Mutating a nanobody against an Acinetobacter DUF1311 protein

The target is the DUF1311 domain-containing protein from Acinetobacter: MRQKVIYSATLLVSSLLMSNTHAASFSCKAAKLKAEQKICYTLVLNDADVRLATTYQIVLHALPMGGRDAEKDQQFKWLKQRNACGSNTQCIQRAYQQRQQQLDLLLQERVLSHGPF

The starting nanobody, numbered sequentially like the target, is: QVQLQESGGGLVQAGGSLRLSCAASRSLDNMVFLNWYRQPPGMQRELVATIIFDDLLLYADSVKGRFTISRDRARNTVYLQMNSLKPEDTGVYYCNAESFSLRSRTFTSYWGQGTQVTVSS

Backbone model:
């Protein structure tokens, strides 16, 4: 039996029939910002948010204390930039792509020397 | 709960090749990391190759260009193709899979029992 880690054999049906209670890194029930609302109801953006949030948390686990604080500051600044996109899907998607690339580089630097988490 | 079982280890001459297999008891699609570690004699276990998010592939410098990690989703199996083997590649090779929960912010790690690779000069 395949685990539906979040998503997928029910592509259109999932996005139309079920609101995920935590499909994103934030509560969709409490989302008031236009960008957050757009992410909640756009499958590709929701998937990007899940991946980015997961990568971000893994990077934090792999960083020392001072690096964790700096990365938290960078994430906060990035969230403001993403939210400034409003409902513009391409703007939001580009923001996720650029930030994901930054986080992937940090992950690549740290994972080989960190070992199993 | 996932069980991992390695196979394909053995004795091989330097310059030879081996392909390791790691069969999982169920799907690995929810794993963030699919890893091969090795433990050389008398040394600490070290990461050799990893698949991250099913699309990022990283290798230890000592094996780059010689080893290739891959997976077969339909068979729930992870592979390590090892070419141009050196005596320094001798050790016990372990398959490891890790998932991460965003909700609890914790990892869950599954390990195989290991397979011996011995490279003779």
């Amino acid at each position: 039996m395949r685990q539906k880690v979040i998503y997928s054999a029910t592509l259109l049906v999932s996005s139309l029939l079920m609101s995920n209670t935590h499909a994103a890194s934030f509560s969709c029930k409490a989302a008031k910002l236009k960008a957050e609302q757009k992410i909640c109801y756009t499958l590709v953006l929701n998937d990007a948010d899940v991946r980015l949030a997961t990568t971000y948390q893994i990077v934090l686990h792999a960083l020392p204390m001072g690096g964790r604080d700096a990365e938290k500051d960078q994430q906060f600044k990035w969230l403001k930039q993403r939210n400034a996109c409003g409902s513009n899907t391409q703007c939001i998607q580009r923001a996720y792509q650029q930030r994901q690339q930054q986080l992937d580089l940090l992950l690549q630097e740290r994972v080989l020397s960190h070992g199993p988490f | 709960q996932v069980q991992l079982q390695e196979s394909g280890g053995g004795l091989v001459q330097a310059g030879g090749s081996l392909r390791l297999s790691c069969a999982a008891s169920r799907s690995l699609d929810n794993m963030v990391f699919l890893n091969w570690y090795r433990q050389p004699p008398g040394m600490q276990r070290e990461l050799v190759a990893t698949i991250i998010f099913d699309d990022l592939l990283l290798y230890a410098d000592s094996v780059k260009g010689r080893f290739t990690i891959s997976r077969d989703r339909a068979r729930n199996t992870v592979y390590l193709q090892m070419n141009s083997l050196k005596p320094e590649d001798t050790g016990v090779y372990y398959c490891n899979a890790e998932s991460f929960s965003l909700r609890s912010r914790t990892f869950t790690s599954y390990w195989g029992q290991g397979t011996q690779v011995t490279v003779s000069s």

All structures and binding effects described here come from prediction rather than measurement.

The first variant is E98Q, in the binder's CDR3, where glutamate packs against target P116 and hydrogen bonds to the backbone of F117. The result is a predicted gain, and this variant becomes the parent sequence. Glutamine keeps both contacts without the charge, while the pose shifts and binder I52 loses contact with target L107. These contacts alone do not explain the gain.

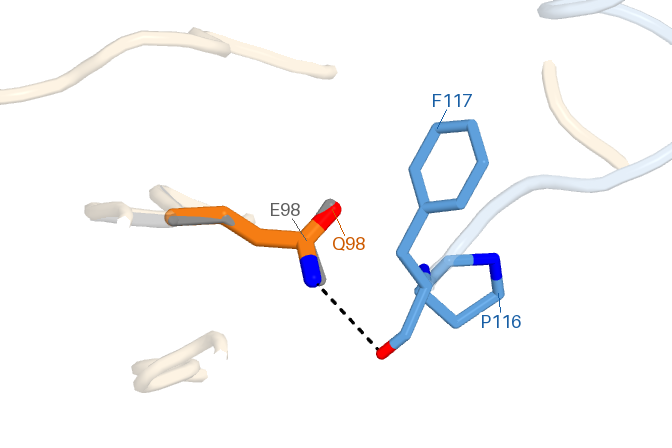
E98Q beside target P116 and F117, with the old side chain gray, the new one orange and target residues blue. Only one of the repeated predictions is pictured each time, with dashes for its possible hydrogen bonds; the text counts only contacts that most of the models share.

F53I/F107W changes two phenylalanines: F53 in CDR2 lies on target R51, T54 and T55, and F107 in CDR3 on target I58, H61 and F117. The pair is computed to be strongly unfavorable. No reliable pose emerges, so neither mutation can be singled out.

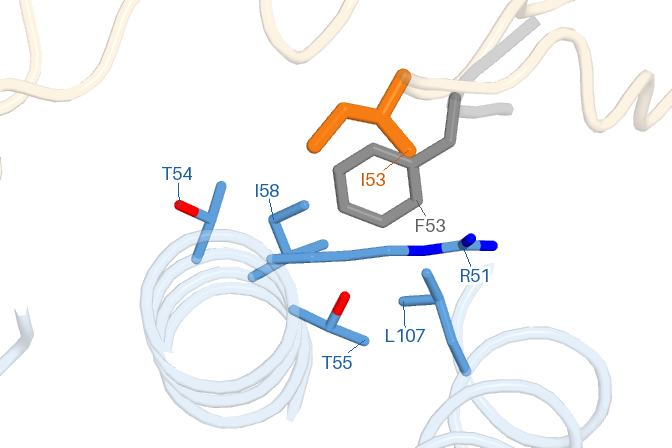
F53I with target R51, T54, T55, I58 and L107.

In N30G/R105D, CDR1's N30 has no steady contact, while CDR3's R105 rests on target Q57 and hydrogen bonds to H61 through its backbone. This variant is expected to enhance affinity and becomes the parent sequence. D105 hydrogen bonds to H61, and G30 makes no lasting contact. A short hydrogen-bond acceptor may suit this polar spot, though glycine could also help by altering its loop.

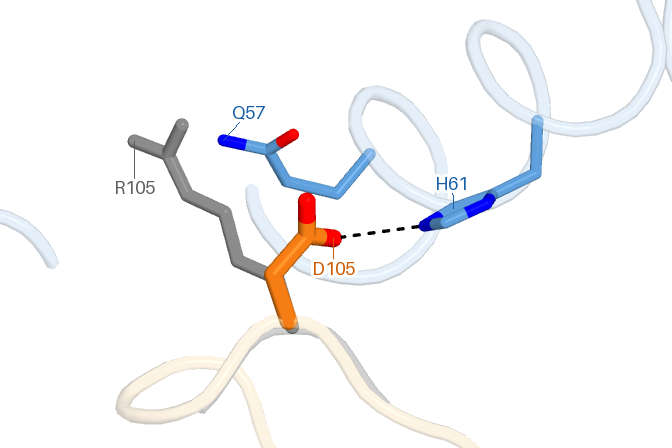
R105D with target Q57 and H61.

Next comes L56F/F100P/L102V/D105G. In CDR2, L56 touches target D104. In CDR3, F100 covers target T54, Q57 and I58, L102 covers A53, T54 and Q57, and D105 bonds to H61. The outcome is a predicted loss. F56 adds target Q108, but P100 and V102 both lose Q57, and G105 holds H61 only by its backbone. Thinner CDR3 packing may outweigh the new contacts.

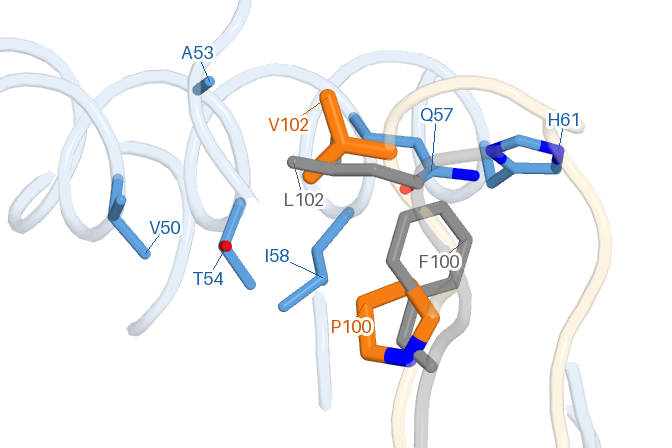
L102V and F100P with target V50, A53, T54, Q57, I58 and H61.

V32A/I52T/F53T/L102M alters all three loops. V32 touches target I58, I52 grazes L107 and V111, F53 lies on R51, T54 and T55, and L102 on A53, T54 and Q57. A large loss is predicted, and the binder cannot be placed with confidence. Three of these mutations remove hydrophobic surface, a plausible collective cause.

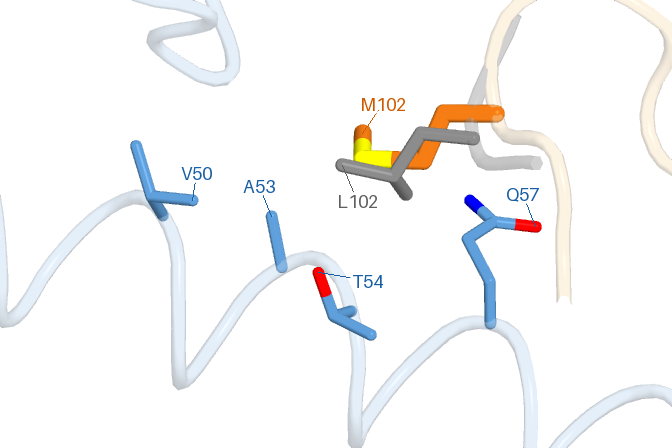
L102M with target V50, A53, T54 and Q57.

L56D puts a carboxylate where leucine packs against target D104. It is expected to reduce affinity sharply. D56 forms a salt bridge with target R51 but sits close to D104's negative charge, and binder F33 and F53 lose target F117 and T55, respectively. Repulsion and disturbed packing probably cost more than the salt bridge returns.

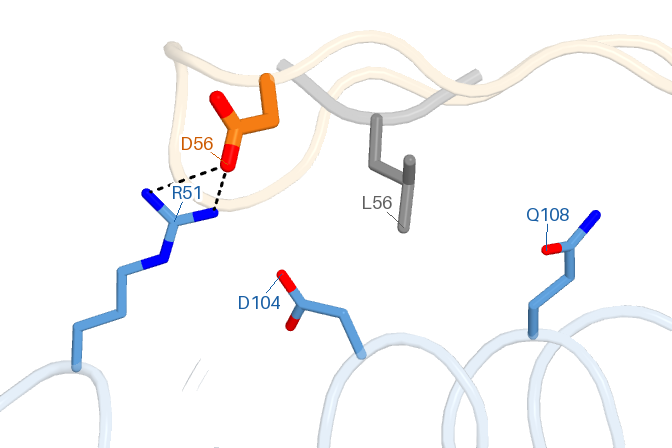
L56D with target R51, D104 and Q108.

I52F/F53L/D54E/L58I reworks CDR2. I52 only brushes target L107 and V111, F53 lies on R51, T54 and T55, D54 has no steady partner, and L58 touches Q108 and L112. The set is computed to be favorable and becomes the parent sequence. F52 now spans target T55, I58 and L107, while L53 packs on R51 and T54 and makes a backbone hydrogen bond to R51. Binder I58 adds target V111, and E54 remains unengaged. Fuller packing between the target's helices is a likely reason, though the credit cannot be divided here.

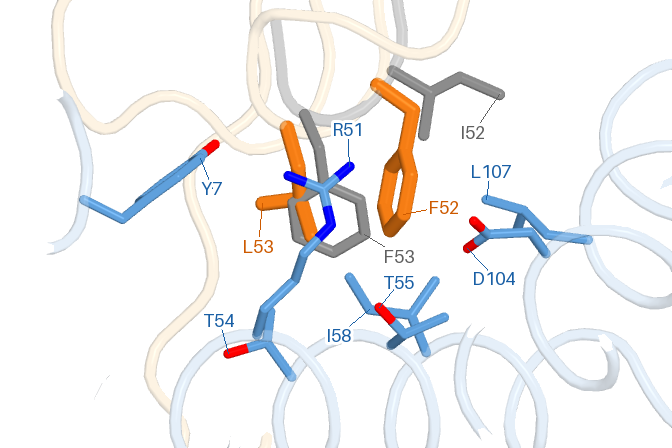
F53L and I52F with target Y7, R51, T54, T55, I58, D104 and L107.

F33W enlarges a CDR1 ring that contacts target I58, L107, V111 and F117. The predicted loss is large. Tryptophan retains the first three partners but loses F117, suggesting that this hydrophobic site fits phenylalanine too closely to accept a bigger ring.

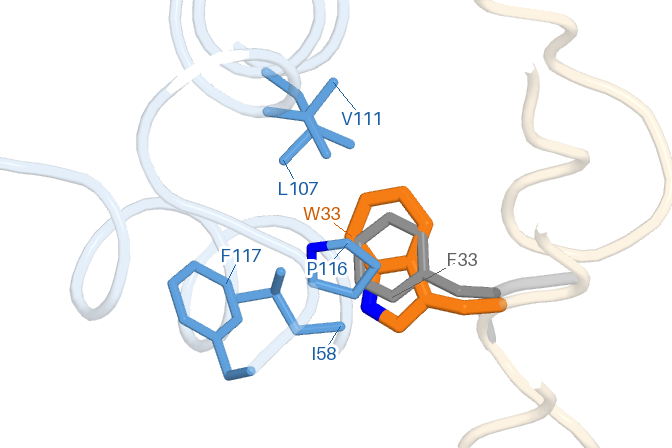
F33W with target I58, L107, V111, P116 and F117.

In E54R/Y59N/F100W/F107Y, E54 has no steady contact, Y59 grazes target L112, F100 packs on Q57 and I58, and F107 on I58, H61 and F117. The combination is computed to be highly unfavorable. Without a dependable pose, the effects of reversed charge, a removed ring and two enlarged rings cannot be separated.

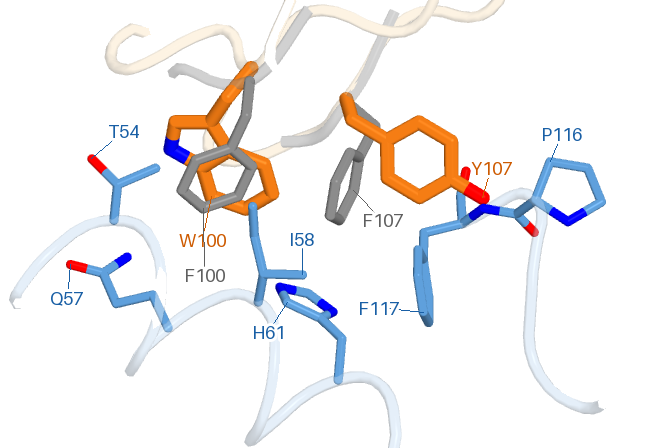
F100W and F107Y, laid onto the parent sequence's pose, with target T54, Q57, I58, H61, P116 and F117.

F52W/L53E replaces the ring on target T55, I58 and L107 and the leucine on R51 and T54. Affinity is expected to fall steeply. W52 keeps its partners and adds a hydrogen bond to target D104, while E53 trades leucine's packing and backbone bond for a salt bridge with R51. Polar groups must shed water to bind, and these new bonds may not repay that cost.

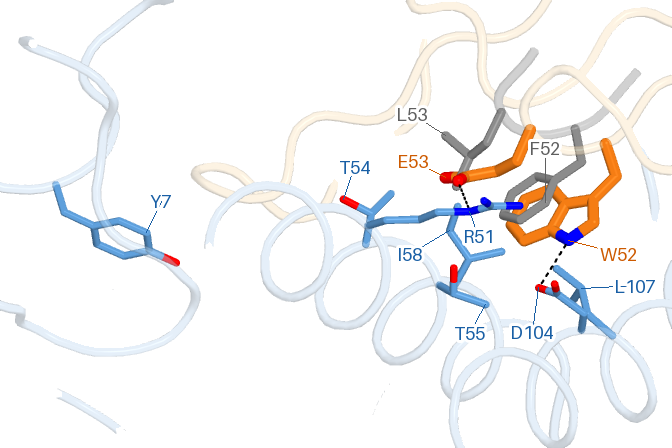
F52W and L53E with target Y7, R51, T54, T55, I58, D104 and L107.

Y59W/F107M changes a tyrosine just reaching target L112 and the ring on target I58, H61 and F117. This gives a predicted loss. W59 finds no steady partner, and M107 keeps only I58. Flexible methionine probably cannot replace a flat ring bridging three residues.

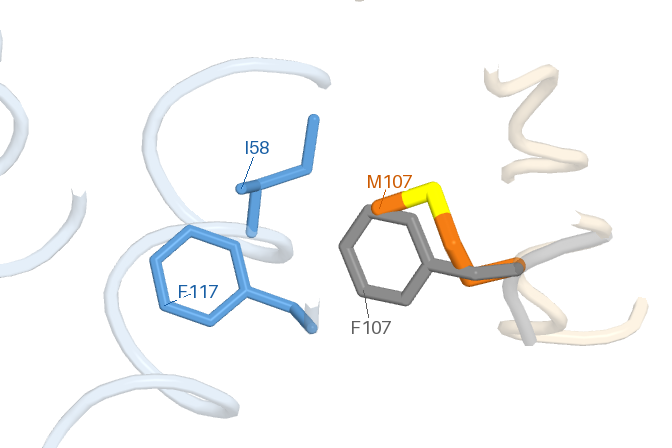
F107M with target I58 and F117, the old binder laid onto the new pose.

D55H/F100L replaces CDR2's salt bridge partner for target R51 and the ring on target Q57 and I58. It is computed to be unfavorable. H55 merely packs against R51, whereas L100 keeps both partners. The missing salt bridge is the more visible explanation, although leucine's smaller surface may contribute.

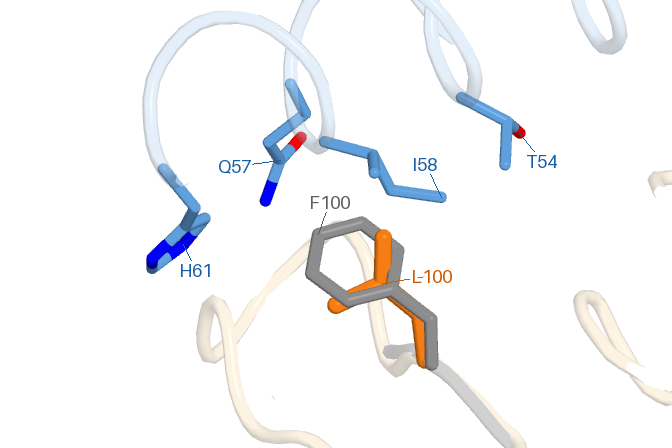
F100L with target T54, Q57, I58 and H61.

F52L shrinks the side chain spanning target T55, I58 and L107. The mutation is expected to reduce affinity. Leucine reaches only L107. Binder F33 also loses L107, and L53 moves its packing from target R51 and T54 to T55. The ring therefore seems both to fill space and to position its neighbors.

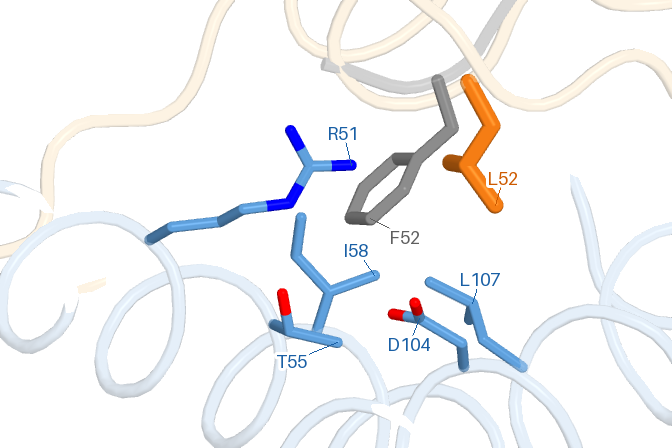
F52L with target R51, T55, I58, D104 and L107.

D105G removes a side chain that, in the current parent sequence, hydrogen bonds to target Q57 and H61 and packs against H61. A loss is predicted. Only a backbone bond to H61 remains, which supports a direct contribution from aspartate, though glycine may also loosen the loop.

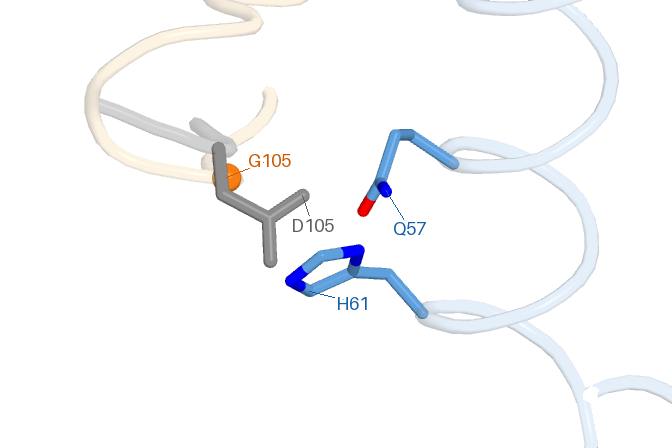
D105G with target Q57 and H61.

In L53E/E54F/Q98W/F100I, L53 contacts target R51 and T54, E54 has no steady partner, Q98 engages P116 and the F117 backbone, and F100 covers Q57 and I58. The variant brings a large predicted loss. Its pose is too uncertain to interpret, although it shares L53E with another strongly disfavored variant.

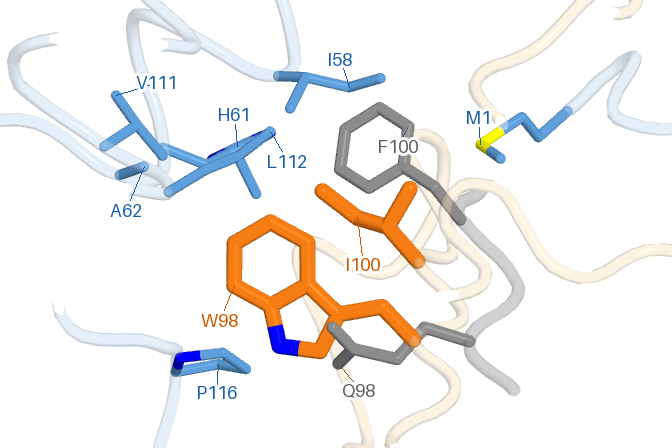
F100I and Q98W with target M1, I58, H61, A62, V111, L112 and P116.

Q98R/D105R places arginines where glutamine meets target P116 and F117 and aspartate bonds to Q57 and H61. It is computed to be strongly unfavorable. R98 keeps the backbone bond and packs on F117 but leaves P116, and R105 only skims Q57 and H61. Long, positive side chains appear to fit these sites less well than shorter polar ones.

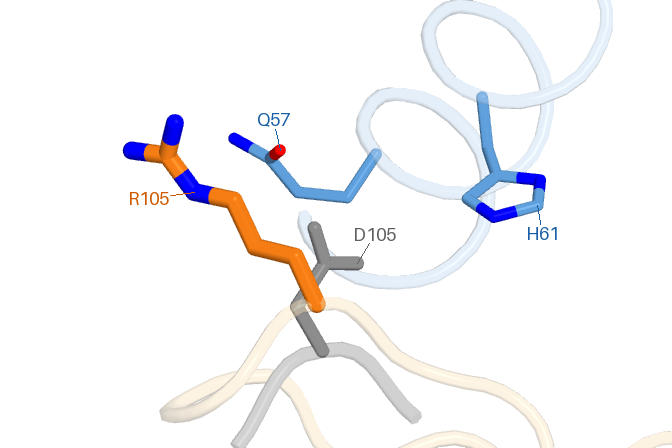
D105R with target Q57 and H61.

L53V shortens the leucine that packs on target R51 and T54 and bonds to R51 through its backbone. Lower affinity is expected. Valine keeps only the R51 packing, probably because its shorter, beta-branched side chain cannot reach T54 and constrains the backbone.

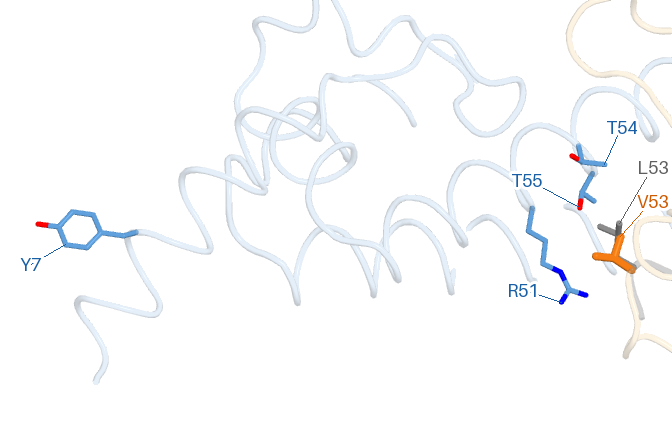
L53V with target Y7, R51, T54 and T55.

F52L/L53F swaps the ring on target T55, I58 and L107 with the leucine on R51 and T54. The swap yields a predicted loss. F53 covers target R51, T54, T55 and I58 but lacks the backbone bond. As with F52L alone, L52 touches only L107, and binder F33 loses that contact. The ring's position seems to matter more than its mere presence.

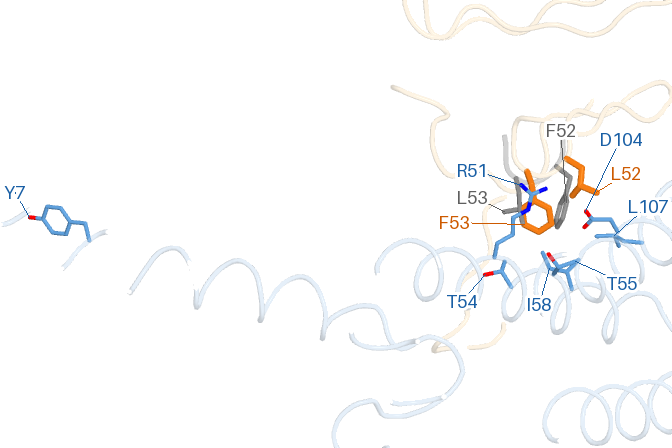
L53F and F52L with target Y7, R51, T54, T55, I58, D104 and L107.

The best design carries N30G/I52F/F53L/D54E/L58I/E98Q/R105D and has a confidently modelled interface, with a large predicted gain over the start.

Its sequence is: QVQLQESGGGLVQAGGSLRLSCAASRSLDGMVFLNWYRQPPGMQRELVATIFLEDLLIYADSVKGRFTISRDRARNTVYLQMNSLKPEDTGVYYCNAQSFSLRSDTFTSYWGQGTQVTVSS

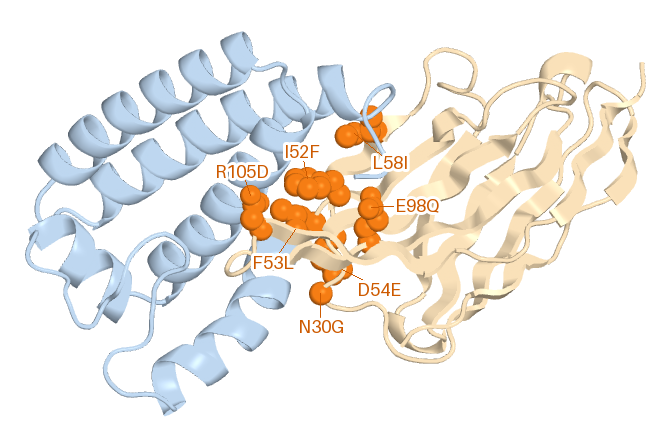
The final complex, with the target pale blue, the binder pale orange and side chains that differ from the start as orange spheres.

For this target, the predictions favor a closely fitted hydrophobic center. Binder F33, F52, F100 and F107 surround target I58, with F33 and F52 also covering L107, and F33 and F107 reaching F117. Single mutations support phenylalanine at 33 and 52 and leucine at 53, while the evidence at 100 and 107 comes only from combinations. Binder L47 and I58 extend this surface over target V111 and L112.

Around that center, the predictions favor aspartate at binder 55 for target R51, aspartate at 105 for Q57 and H61, neutral glutamine at 98 beside P116 and F117, and uncharged leucine at 56 against D104. They disfavor tryptophan at 33, smaller side chains at 52 or 53, glycine at 105, paired arginines at 98 and 105, and salt bridges to R51 that come at the expense of packing or place an acid beside target D104.